# Mutations in a minibinder designed against V-type ATP synthase subunit F

The target was V-type ATP synthase subunit F from Chloroflexota, or possibly one domain of it. Its site consisted of largely hydrophobic strands bordered by helices and loops.

Target sequence: MARITVITTSDLAPGFRLTGARVLVADDAARAERLLRQELEEGRPGIIALLEPFYHALPEDLLHRIQTEYEPLVMPLPDGLPGRGQIARRQRLAEMMRRVIGYSLTFRGEEA

Starting 75-residue minibinder: MDEFLRLYEFLSRLSKSEAAKAIDKVSAVFPLAGLSPKEEKQFRVIRRAVRSVGFGDPESNREVARELQRIAAEN

Predicted starting complex, target first:
Amino acid sequence: MARITVITTSDLAPGFRLTGARVLVADDAARAERLLRQELEEGRPGIIALLEPFYHALPEDLLHRIQTEYEPLVMPLPDGLPGRGQIARRQRLAEMMRRVIGYSLTFRGEEA
Amino acid sequence: MDEFLRLYEFLSRLSKSEAAKAIDKVSAVFPLAGLSPKEEKQFRVIRRAVRSVGFGDPESNREVARELQRIAAEN
């Protein structure tokens, strides 16, 4: 059975878990790359959705490899904001401001 | 852009039942990520194709691939 795995940040992870997807948490590009390499070594058929900033931060050799291989298929996942088009820019700014304000008021240790 | 073509090529190598499960899971994940109208249209094409009688047929797969590329080129 094809499995979908999401590699995303801790603040986005709960939303993806609600979809039933397997979630691996990385809050920086180095950890995201390590998790991706571990998944590629396992070689399980399926789809890996890698948060787009982490996808574009991958070393060029690795990026070329995942763009030419399909086992597993690695796809860039938008960073949790609506689209990358013109309409989405206004919505993204508002969402980022809400996240900054909400983060400072809501959480420090609940995630662990 | 090419990501939806790659997704369909991946799905076309699976059985119909596995492809349907996979696209349903991907569709659940990607709407949370805020798809553009174009991306949403491409997902709809893929989901419809996976459930069609012709899924897996080389001619049908080529037609789907052409449609995904056409959508990607829209304004």
């Amino acid at each position: 059975m094809a499995r979908i795995t999401v590699i995303t940040t801790s603040d986005l992870a709960p939303g993806f878990r609600l979809t039933g997807a397997r979630v691996l948490v990385a809050d920086d590009a180095a950890r995201a790359e390590r998790l991706l390499r571990q998944e590629l070594e396992e070689g399980r058929p399926g789809i890996i959705a890698l948060l787009e900033p982490f996808y574009h931060a991958l070393p060029e050799d690795l990026l070329h490899r995942i763009q030419t291989e399909y086992e597993p298929l690695v796809m860039p996942l938008p960073d949790g904001l609506p689209g990358r088009g013109q309409i989405a820019r206004r919505q993204r700014l508002a969402e980022m401001m809400r996240r900054v304000i909400g983060y400072s008021l809501t959480f420090r240790g609940e995630e662990a | 852009m090419d990501e939806f073509l790659r997704l369909y090529e991946f799905l076309s190598r699976l059985s119909k039942s596995e492809a349907a499960k996979a696209i349903d899971k991907v569709s659940a994940v990607f709407p949370l990520a805020g798809l553009s109208p174009k991306e949403e249209k491409q997902f709809r094409v893929i989901r419809r194709a996976v459930r069609s009688v012709g899924f897996g047929d080389p001619e049908s797969n080529r037609e789907v691939a052409r449609e995904l590329q056409r959508i990607a080129a829209e304004n």

Initially, binder helix 1 lay against target Tyr70, Leu73 and Met75, while helix 2 covered target Ile4, Val6, Phe16, Ala49 and Leu77. None of these binders was made or tested; all structures and binding effects were predicted. Each mutant was built from and compared with the running best, beginning with the starting design.

## 1. P31G

P31G was expected to enhance affinity greatly and was carried forward. Neither proline nor glycine at this helix 2 position made steady contact with the target, but neighbouring contacts shifted: binder Leu32 exchanged target Thr19 for Met96, and binder Phe30 and Ala33 gained target Pro76 and Phe16, respectively. Removing proline's backbone constraint may have let these neighbours settle better.

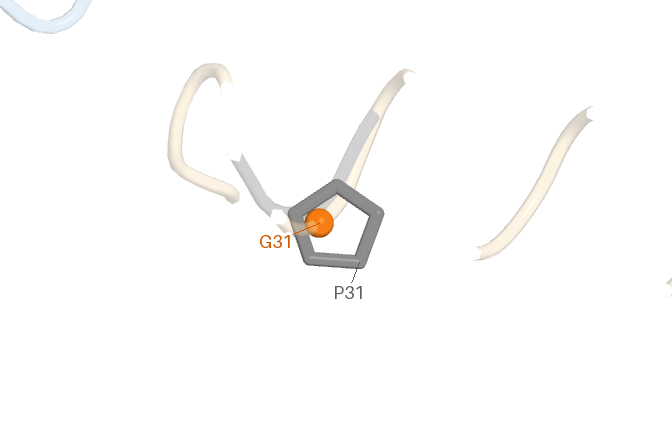
P31G, with the old binder laid onto the new pose, the old side chain gray and the new orange; target residues, blue elsewhere, are too distant to appear. Each close-up shows one of several predicted models, with close polar atoms joined by dashes; some don't hold up in repeat predictions, and the text doesn't count them.

## 2. A28L

Predicted binding was stronger with A28L, which joined the running best. Alanine on helix 2 had only grazed target Thr19, whereas leucine rested against Thr19, Val100 and Tyr103. Binder Ser27 also gained contact with target Phe107. The longer side chain probably buried nonpolar surface beyond alanine's reach.

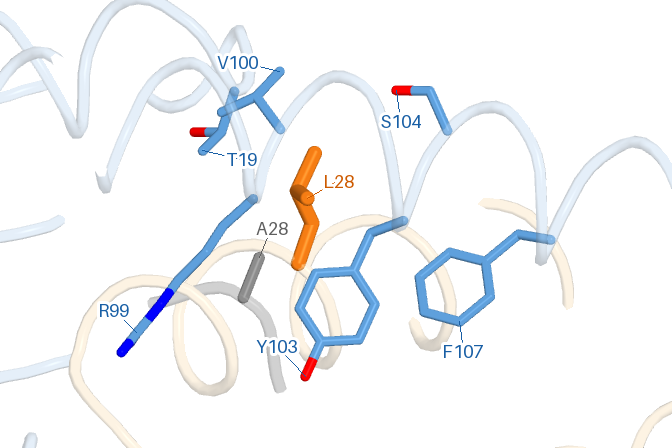
A28L with target Thr19, Val100, Tyr103 and Phe107.

## 3. R6Y, F10Y, A33S

Together, R6Y, F10Y and A33S made the modelled interaction much weaker and were discarded. Binder Arg6, on helix 1, had hydrogen-bonded to the backbone of target Ile66 and Glu69 and lain against Gln67, Tyr70 and Leu73; tyrosine kept only Tyr70. Binder Tyr10 and Ser33 formed hydrogen bonds to the target backbone at Gly46 and Pro78, respectively, but the bond to target Gly80 disappeared. Losing arginine was a plausible cause, though not an isolated one.

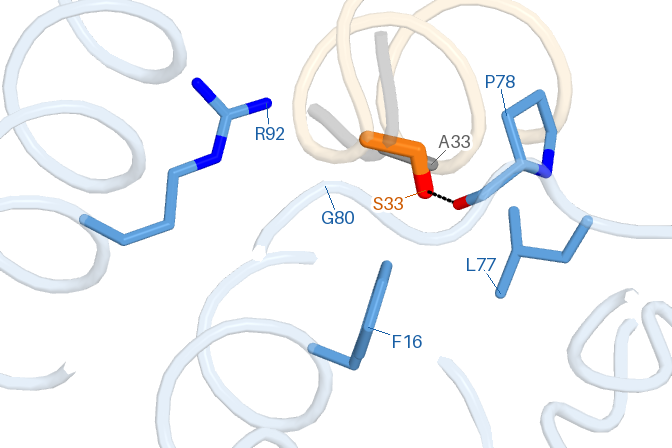
A33S with target Phe16, Leu77, Pro78 and Gly80.

## 4. L32D

The L32D mutant was far less likely to bind, by the model, and was dropped. Leucine on helix 2 had contacted target Gly15, Phe16, Met96, Arg99 and Val100, while aspartate retained only Gly15 and Phe16. Placing a short, charged side chain against this mostly nonpolar patch probably carried a desolvation cost, and no salt bridge to target Arg99 appeared to offset it.

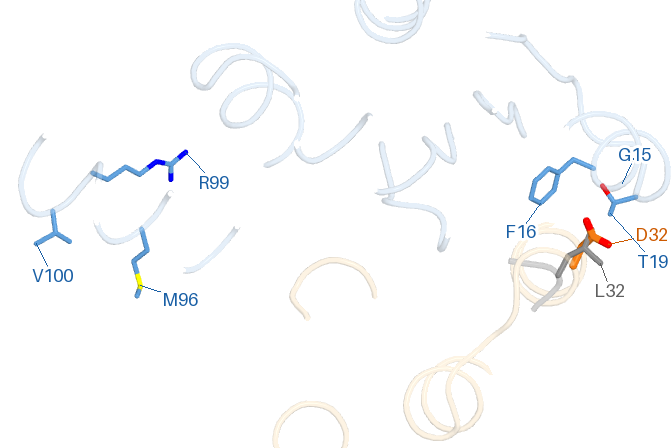
L32D with target Gly15, Phe16, Met96 and Arg99.

## 5. V29A

V29A was expected to reduce affinity and was not kept. Valine on helix 2 had spanned target Val6, Phe16 and Thr19, but alanine reached only Phe16. The smaller side chain likely left this hydrophobic space underfilled.

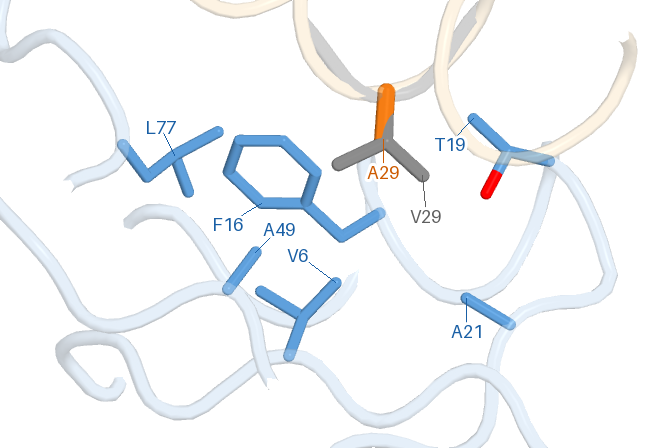
V29A with target Val6, Phe16 and Thr19.

## 6. E9I, L14I, L32F

Combining E9I, L14I and L32F left predicted binding about the same, so the running best stood. Binder Ile9 replaced a hydrogen bond to target Tyr70 with nonpolar contact, and loop position 14 lost its marginal contact with target Ala2. Binder Phe32 held target Gly15 and Phe16 but not Met96, Arg99 or Val100. The mutations may have been individually neutral or may have offset one another.

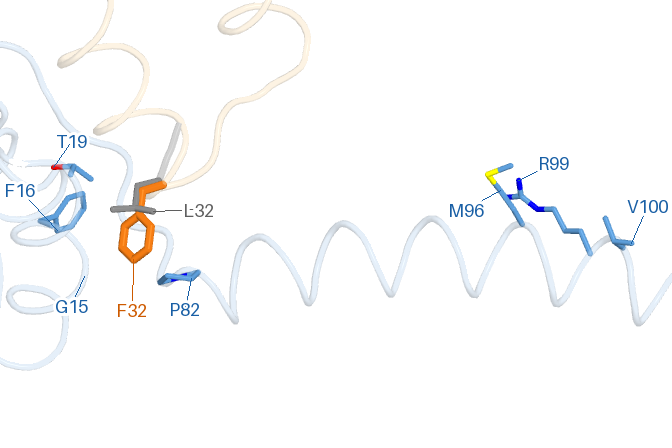
L32F with target Gly15, Phe16, Met96 and Val100.

## 7. R6L, R13M, L14Q

By the model, the mutant carrying R6L, R13M and L14Q was much less likely to bind, and it was set aside. It could not be placed reliably on the target, so its contacts were unknown. The nonpolar replacements on helix 1 could reproduce neither binder Arg6's hydrogen bonds nor binder Arg13's salt bridge with target Glu71. Either loss, or the loop mutation, could have contributed.

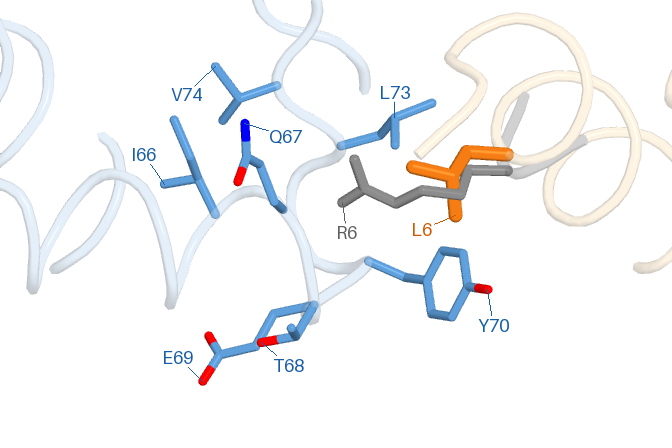
R6L, laid onto the earlier design's pose, with target Ile66, Glu69 and Tyr70.

## 8. R6Q, A33V, E40D

R6Q, A33V and E40D were jointly expected to hurt binding severely and were rejected. Again, no dependable bound arrangement emerged. Glutamine lacked the reach and charge of binder Arg6, while valine added bulk where binder Ala33 had met target Phe16, Leu77 and Pro78. Binder Glu40, on helix 3, had only brushed target Tyr103. The individual effects could not be separated.

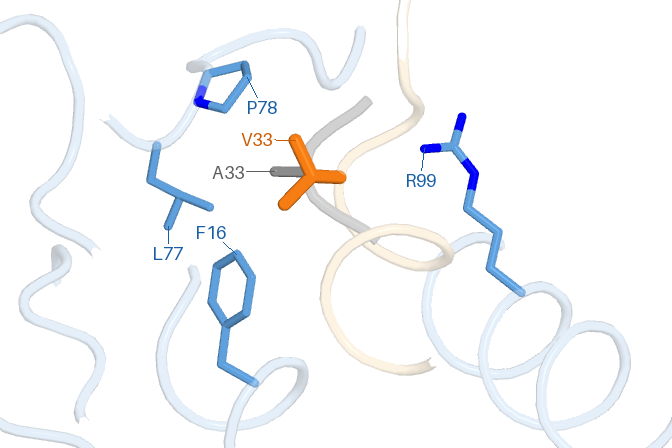
A33V, laid onto the earlier design's pose, with target Phe16, Leu77 and Pro78.

## 9. E3S, F30W, L32F

With E3S, F30W and L32F, the modelled interaction got stronger, and this mutant became the running best. Binder Trp30 covered target Ala49, Met75, Leu77 and Pro78, as phenylalanine had, though without Pro76. Binder Phe32 kept target Gly15, Phe16 and Met96 and exchanged Arg99 and Val100 for Leu93. On helix 1, Ser3 only skimmed target Pro76, against which glutamate had rested.

The larger aromatic groups may have filled the hydrophobic surface better. However, no mutation was tested alone, and L32F had brought no net gain with its partners in mutant 6.

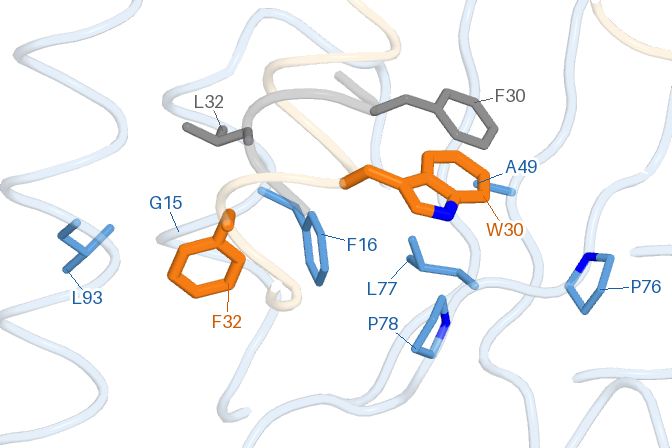
L32F and F30W with target Phe16, Ala49, Leu77 and Leu93.

## 10. V29L, F32Q, A33L

Expected affinity was essentially unchanged by V29L, F32Q and A33L, which were not adopted. Binder Leu29 kept target Val6 and Phe16, and binder Leu33 kept Phe16, but both lost target Leu77. Binder Gln32 traded target Leu93 and Met96 for Thr19. In this combination, helix 2 apparently tolerated extra bulk at positions 29 and 33 and an uncharged polar residue at 32.

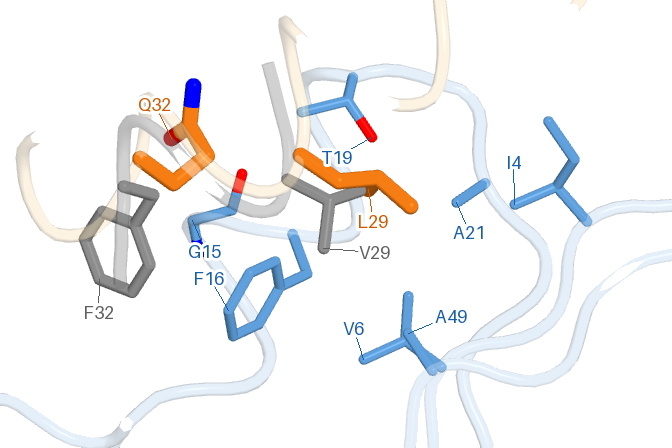
V29L and F32Q with target Val6, Gly15, Phe16 and Thr19.

## 11. W30G

Predicted binding was far weaker after W30G, so tryptophan stayed. Its ring had covered target Ala49, Met75, Leu77 and Pro78, whereas the glycine mutant had no trustworthy placement. Removing the side chain probably emptied a central hydrophobic contact, and a glycine next to binder Gly31 may also have loosened helix 2.

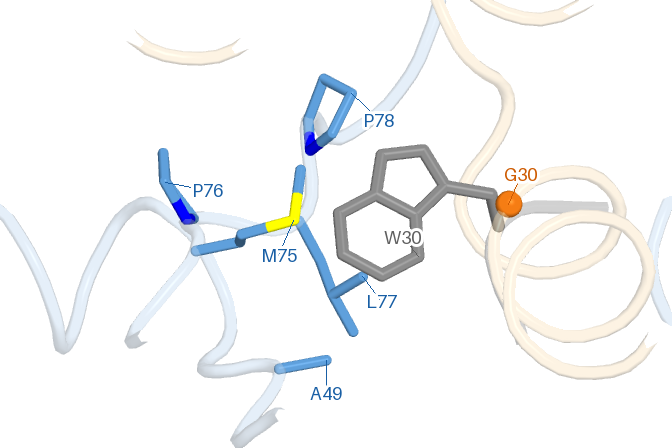
W30G with target Ala49, Met75, Leu77 and Pro78.

## 12. K21H

K21H made little difference to the modelled interaction and was not retained. Lysine and histidine at this helix 2 position both touched target Met1, suggesting that this peripheral contact did not depend on a particular side-chain shape.

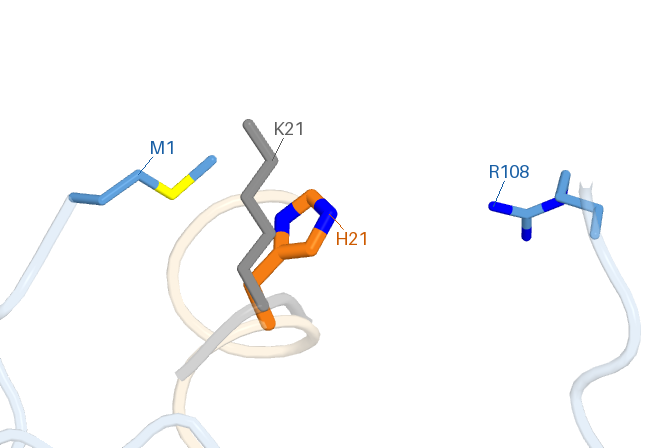
K21H with target Met1 and Arg108.

## 13. E9W, W30Y, F32W

The combination of E9W, W30Y and F32W was expected to reduce affinity and was discarded. Binder Trp9 lost glutamate's contact with target Tyr70, and binder Trp32 gained target Thr19 but lost Leu93 and Met96. Binder Tyr30 preserved tryptophan's contacts and added a hydrogen bond to the backbone of target Pro76. Meanwhile, binder Arg6 lost its bonds to target Gln67 and Glu69. The losses may have outweighed the gains, but no single mutation could be blamed.

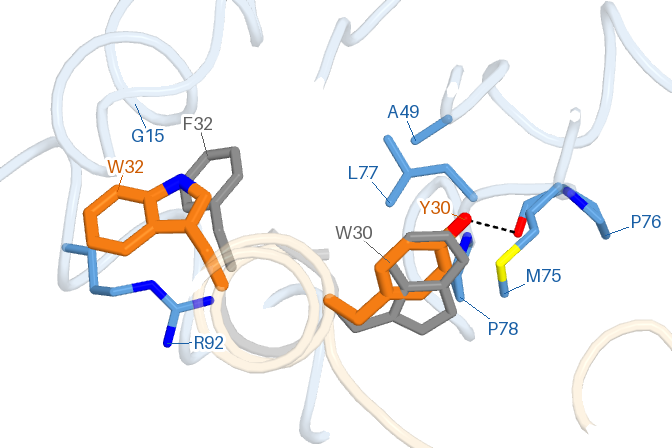
F32W and W30Y with target Gly15, Met75, Pro76 and Leu77.

## 14. E9P

E9P weakened predicted binding and was dropped. Proline still touched target Tyr70 but lacked glutamate's hydrogen bond, and binder Leu7 and Phe10 lost target Leu73 and Ala2, respectively. Because isoleucine had also removed that bond in mutant 6 without a net penalty, distortion of helix 1 by proline seemed the likelier explanation.

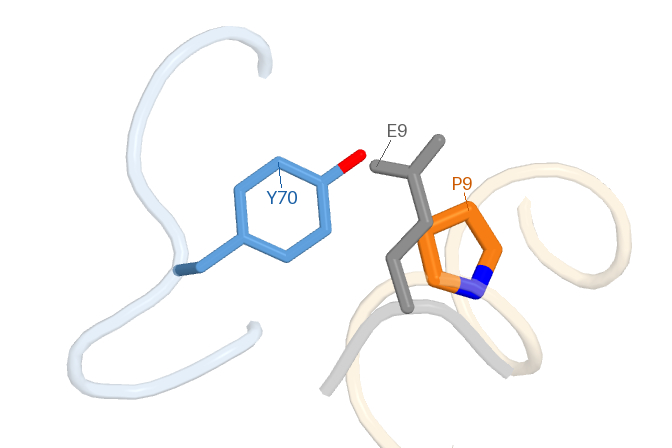
E9P with target Tyr70.

## 15. R51Q

The R51Q mutant was about as likely to bind as the running best, by the model, and did not replace it. Neither residue at this helix 3 position engaged the target steadily, consistent with a location outside the interface.

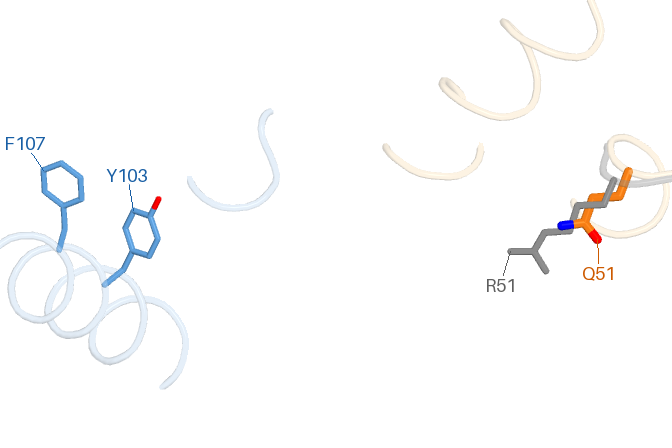
R51Q with target Tyr103 and Phe107.

## 16. E39D

E39D was expected neither to help nor to hurt and was not kept. Both acidic side chains on helix 3 merely grazed target Pro78, so shortening the residue while preserving its charge probably changed little.

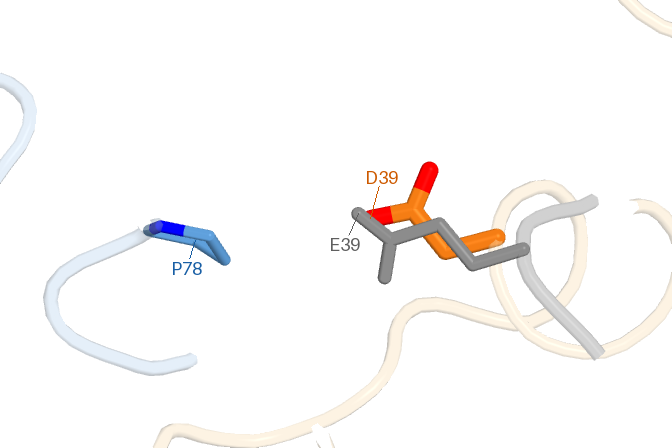
E39D with target Pro78.

## 17. G34Q

The modelled interaction got weaker with G34Q, and glycine was retained. In the loop after helix 2, glycine had made no lasting target contact, while glutamine lightly touched target Pro78, Gly80 and Arg92. These contacts did not explain the decline. The loop may have needed a backbone conformation more accessible to glycine.

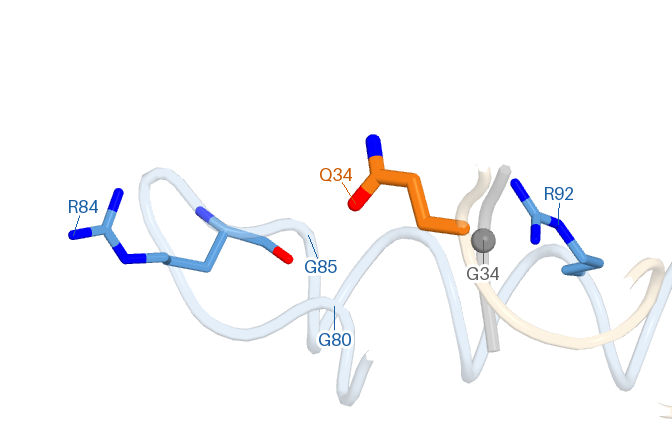
G34Q with target Gly80, Arg84, Gly85 and Arg92.

## 18. K21E

Predicted affinity held roughly level with K21E, leaving the running best unchanged. Glutamate contacted target Met1 as lysine had, although binder Glu18 lost its own contact there. Together with K21H, this reversal suggested that charge mattered little at position 21.

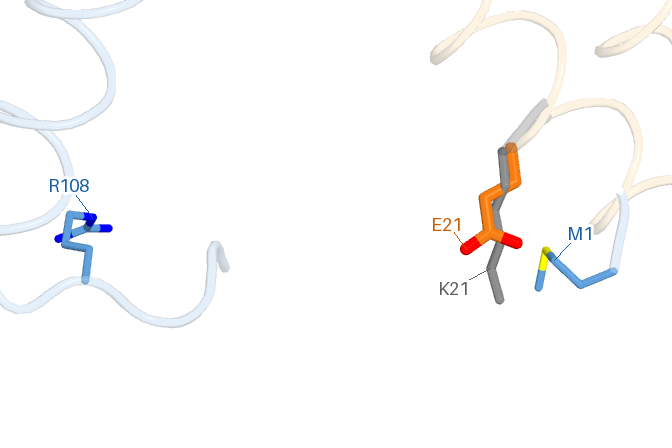
K21E with target Met1 and Arg108.

## 19. R6Q, G34W, E39Y

Introducing R6Q, G34W and E39Y was expected to reduce affinity sharply, and the mutant was rejected. Its position on the target was too uncertain to assign contacts. It lacked binder Arg6, which had hydrogen-bonded to the backbone of target Ile66, Gln67 and Glu69, and it placed bulky rings in the loop and helix 3. Earlier mutants made positions 6 and 34 plausible causes, without separating them here.

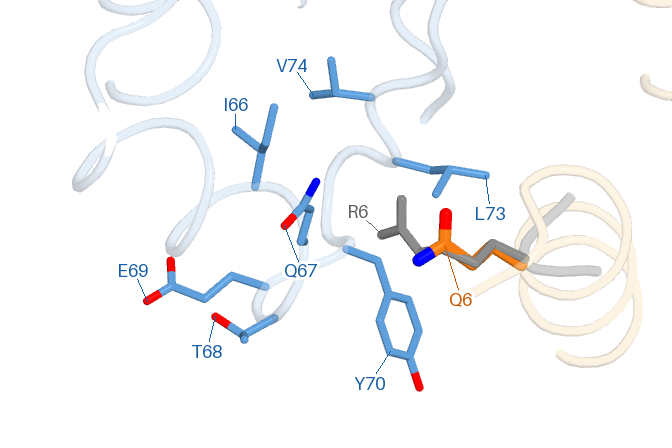
R6Q with target Ile66, Gln67, Glu69 and Tyr70.

## Final design and target preferences

The overall best was mutant 9, carrying E3S, A28L, F30W, P31G and L32F. Its predicted binding was far stronger than that of the starting design, and its interface was modelled with confidence.

Final sequence: MDSFLRLYEFLSRLSKSEAAKAIDKVSLVWGFAGLSPKEEKQFRVIRRAVRSVGFGDPESNREVARELQRIAAEN

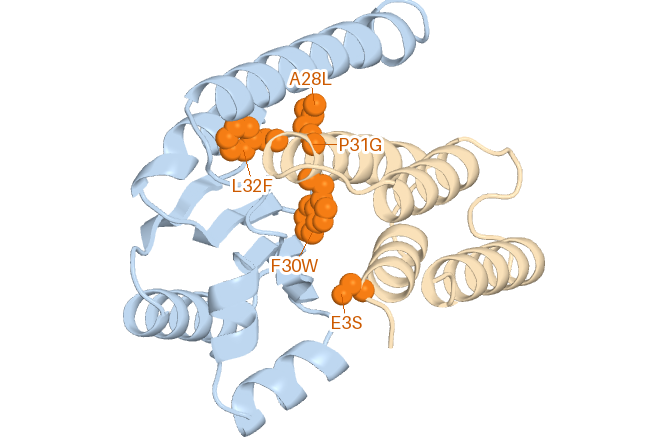
The final complex, with the target pale blue, the binder pale orange and side chains that differ from the start as orange spheres.

The predictions favored a hydrophobic face on binder helix 2. This comprised a large aromatic residue at position 30 over target Ala49, Met75, Leu77 and Pro78, an aliphatic residue at least as large as valine at 29 against target Val6 and Phe16, and leucine rather than alanine at 28 beside target Thr19. Leucine or phenylalanine suited position 32 near target Phe16 and Met96, although glutamine was tolerated in one combination.

On helix 1, the predictions favored keeping Arg6 hydrogen-bonded to the target backbone at Ile66, Gln67 and Glu69. Every mutant lacking it fared much worse, though each carried other mutations too. Binder Leu7 and Phe10 supplied nonpolar contacts around target Leu73, but their contributions were not isolated. Binder positions 21, 39 and 51 were indifferent to the single mutations tried.

The predictions also favored glycine over proline at binder position 31 and over glutamine at 34. They argued against proline at 9, aspartate at 32, and shrinking position 29 to alanine or position 30 to glycine.